# Designing a nanobody against a Streptomyces DUF4097 protein

The target is a DUF4097 family beta strand repeat-containing protein from Streptomyces.

Target sequence: MPTIRLIEAFVTLPAGSSLAVVTTSADTTVYGDLARLSVHSVSGDVTAQTVRVLETDTTSGDIAAETVTGELAARSVSGDVQVFSYQGDTANATTVSGDISLSATAQATGFITANSVSGDVHVTGAGHLTPRVHSVSGYALAH

Starting nanobody, numbered sequentially along the chain: EVQLVESGGGLVQAGGSLRLSCVASGIDIGLYNMAWYRQPPGNERDWVATIWKGKLYYADSVKGRFTVSRDNAKNTLYLQMNSLEPEDTATYYCWDQDNDIWGQGTLVTVSS

All structures and outcomes here were computed, not measured.

## The CDR2 face and the edge of CDR3

The first variant changed the binder's Thr50 to Ile, Tyr58 to Lys and Asp100 to Leu. In CDR2, Thr50 rested on target Phe84, while Tyr58 had no regular partner. In CDR3, Asp100 lay against target His122, Leu141 and His143, hydrogen-bonding to the last. The variant was predicted to engage the target far less strongly than the starting design. No reliable pose emerged, and no single edit could be blamed.

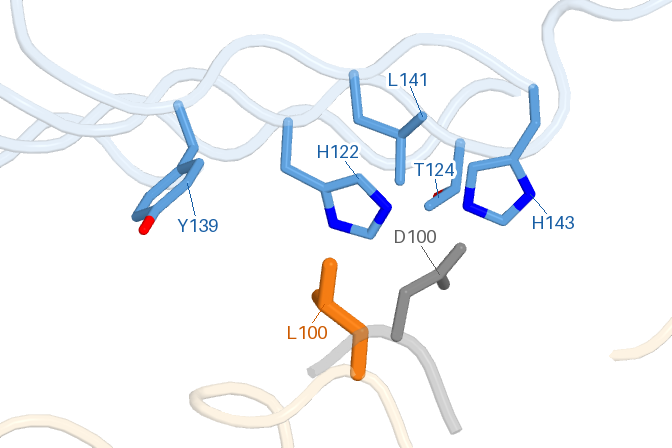
Asp100 to Leu near target His122, Leu141 and His143, with the old side chain gray, the new one orange and target residues blue. These views use one predicted model apiece and draw its polar contacts as dashes; the text follows the consensus of the predictions, so the two can differ.

Next came Thr50 to Phe, Tyr57 to Asn and Asp100 to Tyr. Like Thr50, the binder's Tyr57 touched target Phe84, and it also covered Ala64. Calculations indicated that the set strongly disfavored complex formation. The binder found no clear placement, perhaps because both contacts with Phe84 were disturbed together.

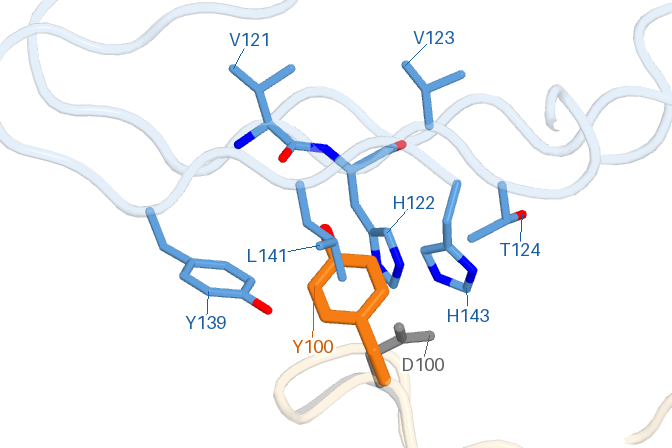
Asp100 to Tyr, laid onto the earlier pose, near target His122, Leu141 and His143.

Thr50 to Glu was then paired with Lys55 to Gly, a CDR2 residue that formed salt bridges with target Asp45 and Asp62. The pair was a large predicted loss for binding, with no dependable pose. Adding a negative charge and removing a positive one probably suited this acidic surface poorly.

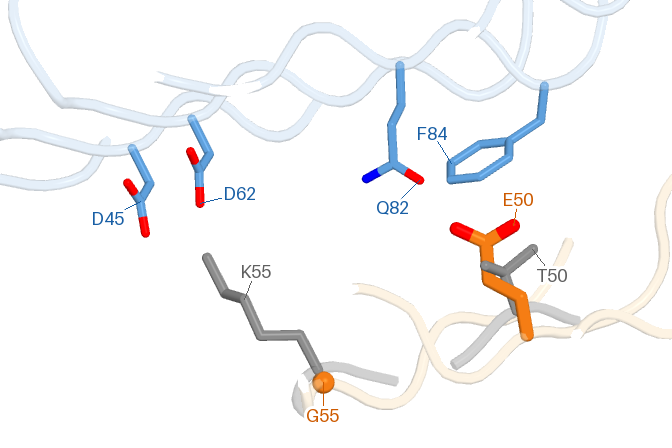
Thr50 to Glu and Lys55 to Gly, laid onto the earlier pose, with target Asp45, Asp62, Gln82 and Phe84.

Trp52 to Asp replaced a CDR2 ring that spread over target Asp80, Gln82, Asp99 and Ser101 and hydrogen-bonded to Asp80. The prediction: a much worse binder, without a settled pose. Aspartate likely gave up broad packing while bringing negative charge close to two target carboxylates.

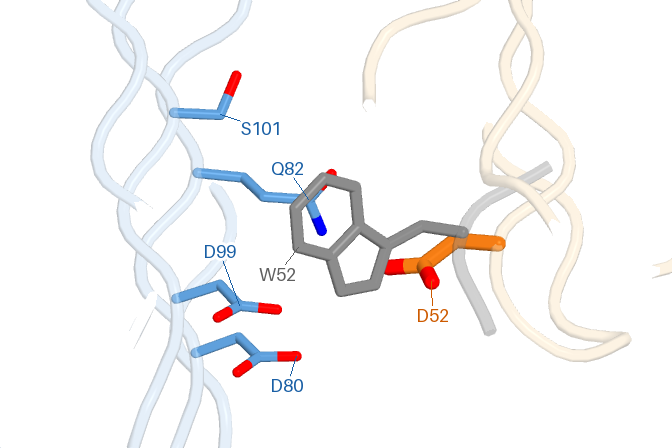
Trp52 to Asp, laid onto the earlier pose, with target Asp80, Gln82, Asp99 and Ser101.

Tyr57 to Lys tested the ring over target Ala64 and Phe84 on its own. With this edit, contact with the target was expected to weaken sharply. The complex could not be modelled with confidence, suggesting that this nonpolar patch needed a ring more than a charge.

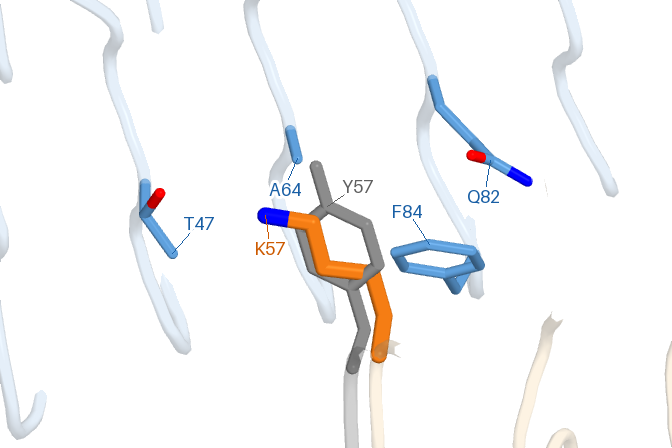
Tyr57 to Lys beside target Thr47, Ala64, Gln82 and Phe84.

## CDR3 and the aromatic contacts

Still on the starting design, two CDR3 residues changed: Asp98 to Asn, at a position with no lasting contact, and Asp100 to Glu, beside target His122, Leu141 and His143. This variant was predicted to engage the target more strongly and became the best design so far.

The pose shifted, and Glu100 hydrogen-bonded to target His122. The binder's Trp52 gained packing on target Asp62 and Ala64 and a hydrogen bond to Gln82, while framework Tyr37 and Glu44 let go of target Ser103 and Ala106. The reseating of CDR2 may explain the gain, though neither edit could be credited alone.

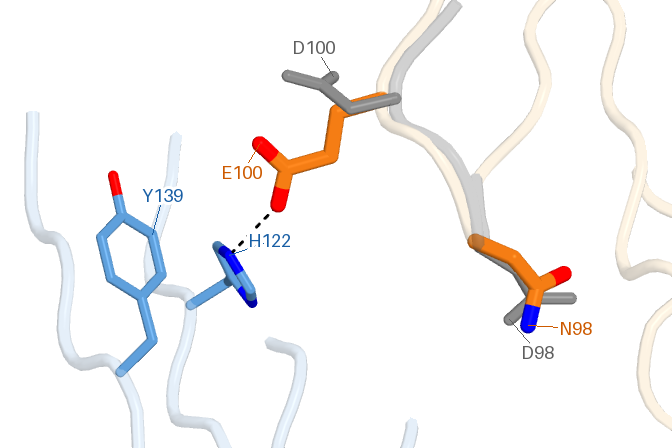
Asp98 to Asn and Asp100 to Glu near target His122 and Tyr139, with the old binder laid onto the new pose.

Tyr57 to Phe removed the hydroxyl from a ring now lying on target Thr47, Ala64, Glu66 and Phe84. Calculations indicated that this favored complex formation, and it was carried forward. Phe57 kept all four contacts, and the binder's Lys55 regained a salt bridge to target Asp45. The ring apparently did the work, and the hydroxyl may have been costly to bury.

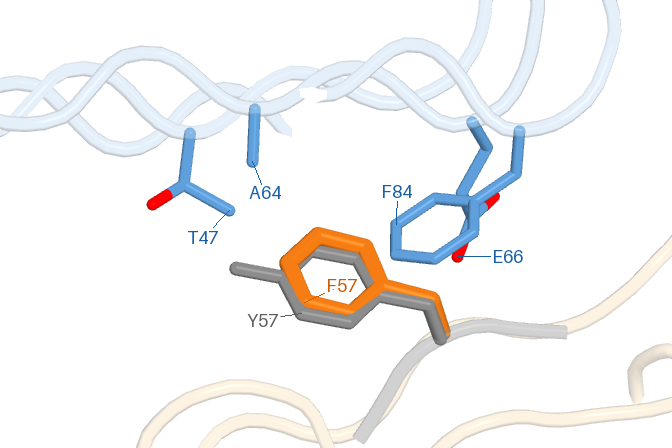
Tyr57 to Phe against target Thr47, Ala64, Glu66 and Phe84.

The next variant combined Trp52 to Asp, Lys53 to His and Gln97 to Arg. Trp52 spanned target Asp62, Ala64, Asp80, Gln82 and Phe84, its neighbor Lys53 bridged Asp62 and Asp80, and Gln97 in CDR3 hydrogen-bonded to Gln82. The set was a large predicted loss for binding. No trustworthy pose remained, and the earlier result suggested that Asp52 alone could account for that.

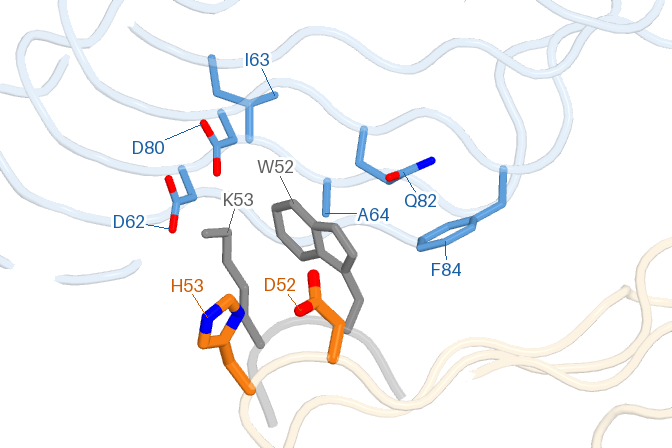
Trp52 to Asp and Lys53 to His, laid onto the earlier pose, with target Asp62, Asp80, Gln82 and Phe84.

Glu100 to Asn changed the binder residue that hydrogen-bonded to target His122. The prediction: essentially no change in binding, so Glu100 stayed. Asn100 held no persistent contact, which implied that the bond was worth little.

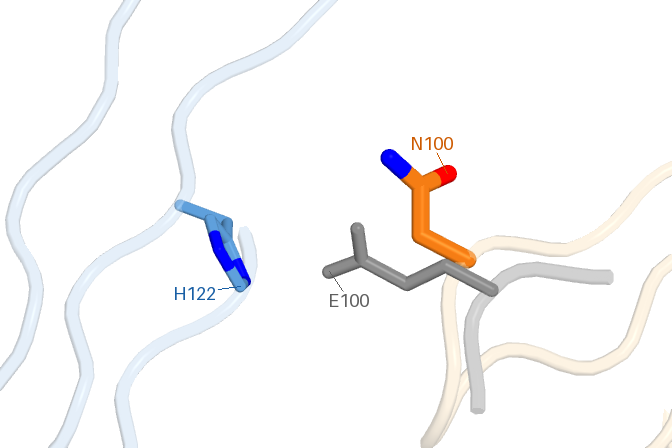
Glu100 to Asn near target His122.

Gln97 to Ile replaced the binder's amide partner for target Gln82. Contact with the target was expected to weaken greatly. Ile97 found nothing steady to touch, probably because a branched hydrocarbon cannot make the hydrogen bond this polar spot offers.

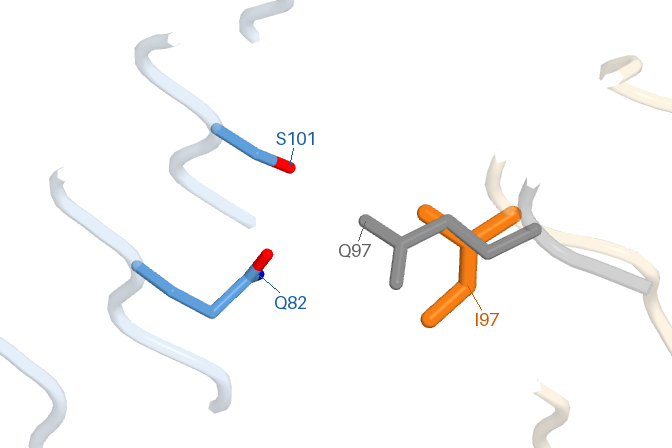
Gln97 to Ile near target Gln82 and Ser101.

## Around target Phe84 and Glu66

Three edits followed together: Thr50 to Ser, Tyr58 to Ser and Glu100 to Asp. Thr50 sat on target Phe84, the backbone of Tyr58 now hydrogen-bonded to Glu66, and Glu100 reached His122. The variant was predicted to engage the target more strongly than the best design so far, and replaced it.

Both serines preserved the old contacts, Asp100 only grazed target His122, and the binder's Gln97 added a hydrogen bond to target Ser101. Smaller side chains may have let the binder settle closer, but their separate contributions were unknown.

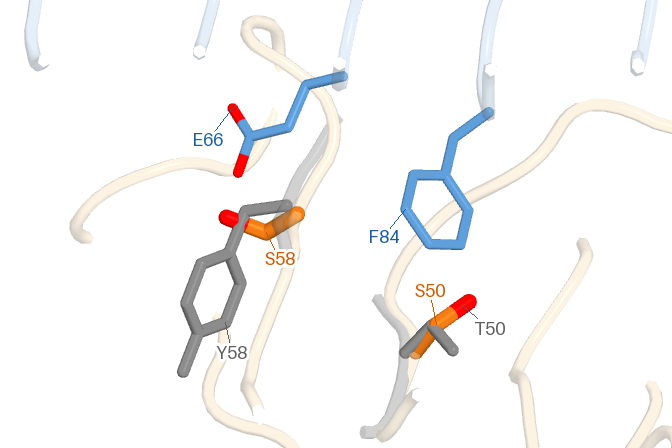
Thr50 to Ser and Tyr58 to Ser with target Glu66 and Phe84.

Ser50 to Phe enlarged the binder's small contact with target Phe84. Calculations indicated that this strongly disfavored complex formation. Phe50 still touched Phe84, but the pose moved: binder Trp47 and Trp52 both lost that ring, and Trp52 lost its bond to target Gln82. New contacts from binder Asn33 and Tyr37 did not compensate. The extra bulk seemed to crowd out better interactions.

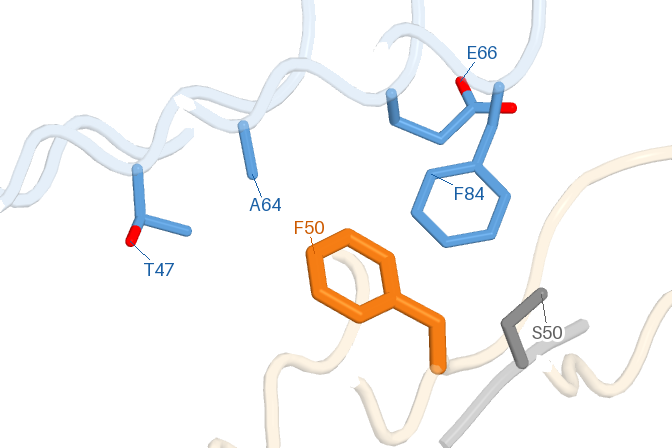
Ser50 to Phe among target Thr47, Ala64, Glu66 and Phe84.

Ser50 to Leu and Ser58 to Tyr enlarged the residues meeting target Phe84 and Glu66, respectively. Together they were a large predicted loss for binding. Both contacts survived, but the binder's Gln97 lost target Ser101. Tyr58 had been tolerated earlier, so crowding by leucine was the likelier cause.

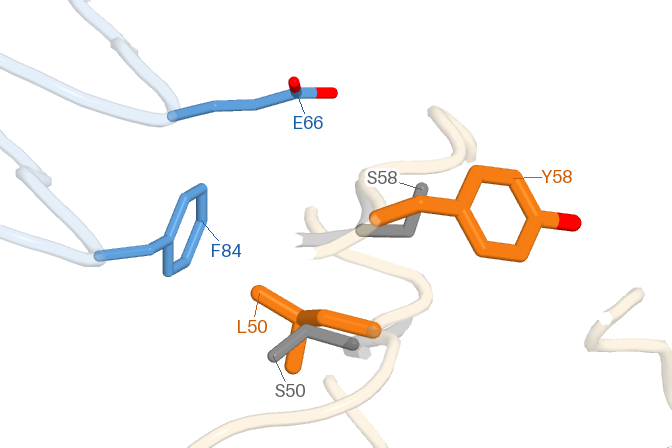
Ser50 to Leu and Ser58 to Tyr with target Glu66 and Phe84.

Ser50 to Thr, against target Phe84, came with Trp52 to Tyr, at the ring touching five target residues. The prediction: a much worse binder. Tyr52 retained target Ala64, Gln82 and Phe84 but lost Asp62, Asp80 and the hydrogen bond to Gln82. The binder's Gln97 again lost target Ser101. Since Thr50 had been tolerated before, tyrosine's smaller footprint probably mattered more.

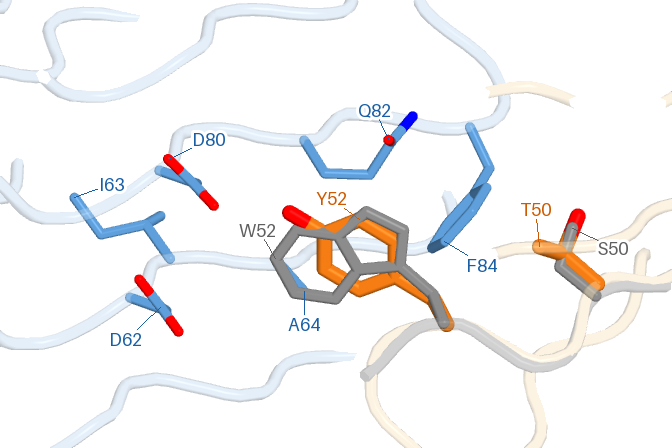
Trp52 to Tyr and Ser50 to Thr with target Asp62, Ala64, Asp80, Gln82 and Phe84.

## The acidic loops and polar strands

Lys55 to Pro, Leu56 to Thr and Ser58 to Val rewrote a stretch of CDR2. Lys55 paired with target Asp45 and hydrogen-bonded to Thr47, Leu56 brushed Glu66, and Ser58 bonded to Glu66 through its backbone. Contact with the target was expected to weaken severely, and no credible pose was found. Proline removed a charge and may have distorted the loop, although its effect was not isolated.

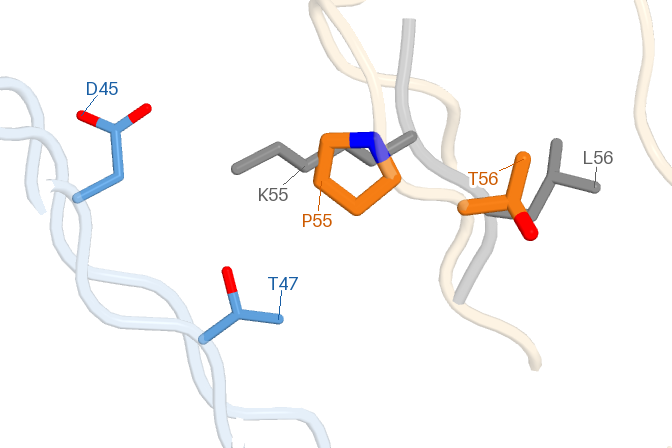
Lys55 to Pro and Leu56 to Thr near target Asp45 and Thr47.

Another variant joined Lys53 to Arg, Leu56 to Gln and Gln97 to Glu. Lys53 bridged target Asp62 and Asp80, Leu56 skimmed Glu66, and Gln97 bonded to Gln82 and Ser101. It was predicted to engage the target far less strongly than the best design so far. Arg53 kept both salt bridges but not the packing, Gln56 had no stable partner, and Glu97 held only Ser101. Losing Gln82 and adding negative charge near an acidic surface may both have hurt.

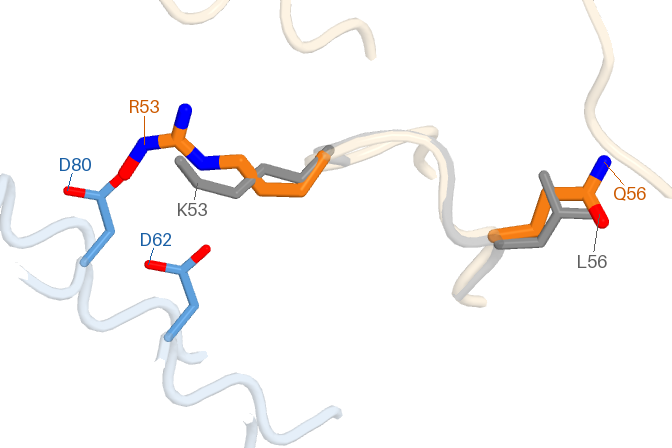
Lys53 to Arg and Leu56 to Gln with target Asp62 and Asp80.

Gln97 to Thr and Asp100 to Ser altered the binder's two bonds to target Gln82 and Ser101 and its faint touch on His122. Calculations indicated that the pair disfavored complex formation. Ser100 still grazed His122, while Thr97 lost both bonds, probably because it was too short to reach.

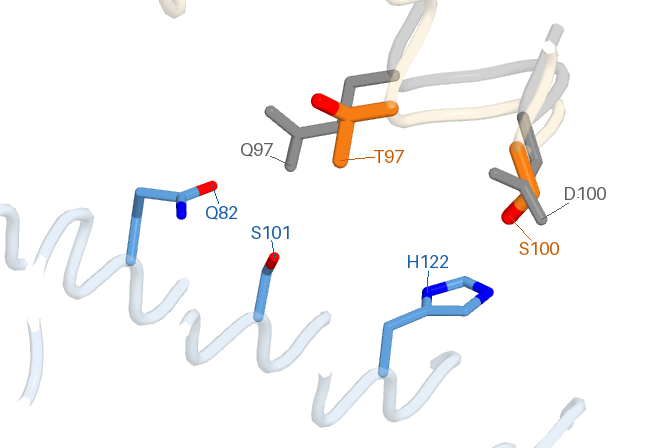
Gln97 to Thr and Asp100 to Ser near target Gln82, Ser101 and His122.

## What this target wants

The best design overall carried Thr50 to Ser, Tyr57 to Phe, Tyr58 to Ser and Asp98 to Asn, with position 100 back at Asp. It was predicted to bind far better than the start, through a confidently modelled interface.

Final sequence: EVQLVESGGGLVQAGGSLRLSCVASGIDIGLYNMAWYRQPPGNERDWVASIWKGKLFSADSVKGRFTVSRDNAKNTLYLQMNSLEPEDTATYYCWDQNNDIWGQGTLVTVSS

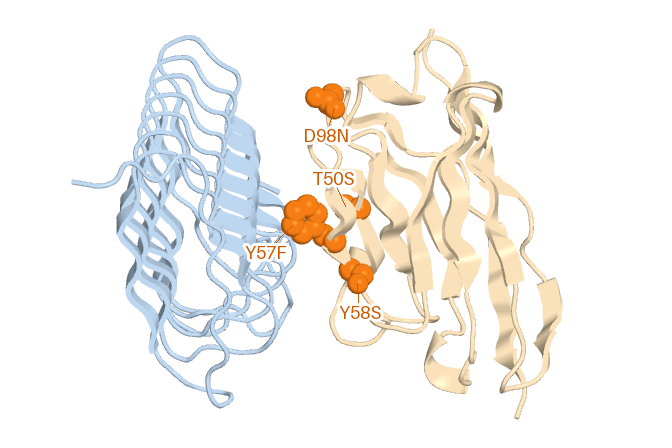
The final complex, with the target pale blue, the binder pale orange and side chains that differ from the start as orange spheres.

The predictions favored an interface built mainly on CDR2. The binder's Trp52 and Phe57 covered target Ala64 and Phe84, with framework Trp47 also on Phe84 and a small residue, Ser in the best design, at position 50. Positive charges met the target's acidic loops: binder Lys53 at Asp62 and Asp80, Lys55 at Asp45, and framework Lys63 at Glu66. Binder position 58 reached target Glu66 through its backbone, so serine sufficed. In CDR3, the predictions favored Gln97, whose long, neutral amide bonded to both target Gln82 and Ser101, while position 100 accepted Asp, Glu or Asn.

They argued against bulk at binder position 50, a smaller or acidic residue at 52, losing the ring at 57, and a short or nonpolar side chain at 97. Keeping Lys53 and Lys55 also looked prudent, though neither was ever changed alone.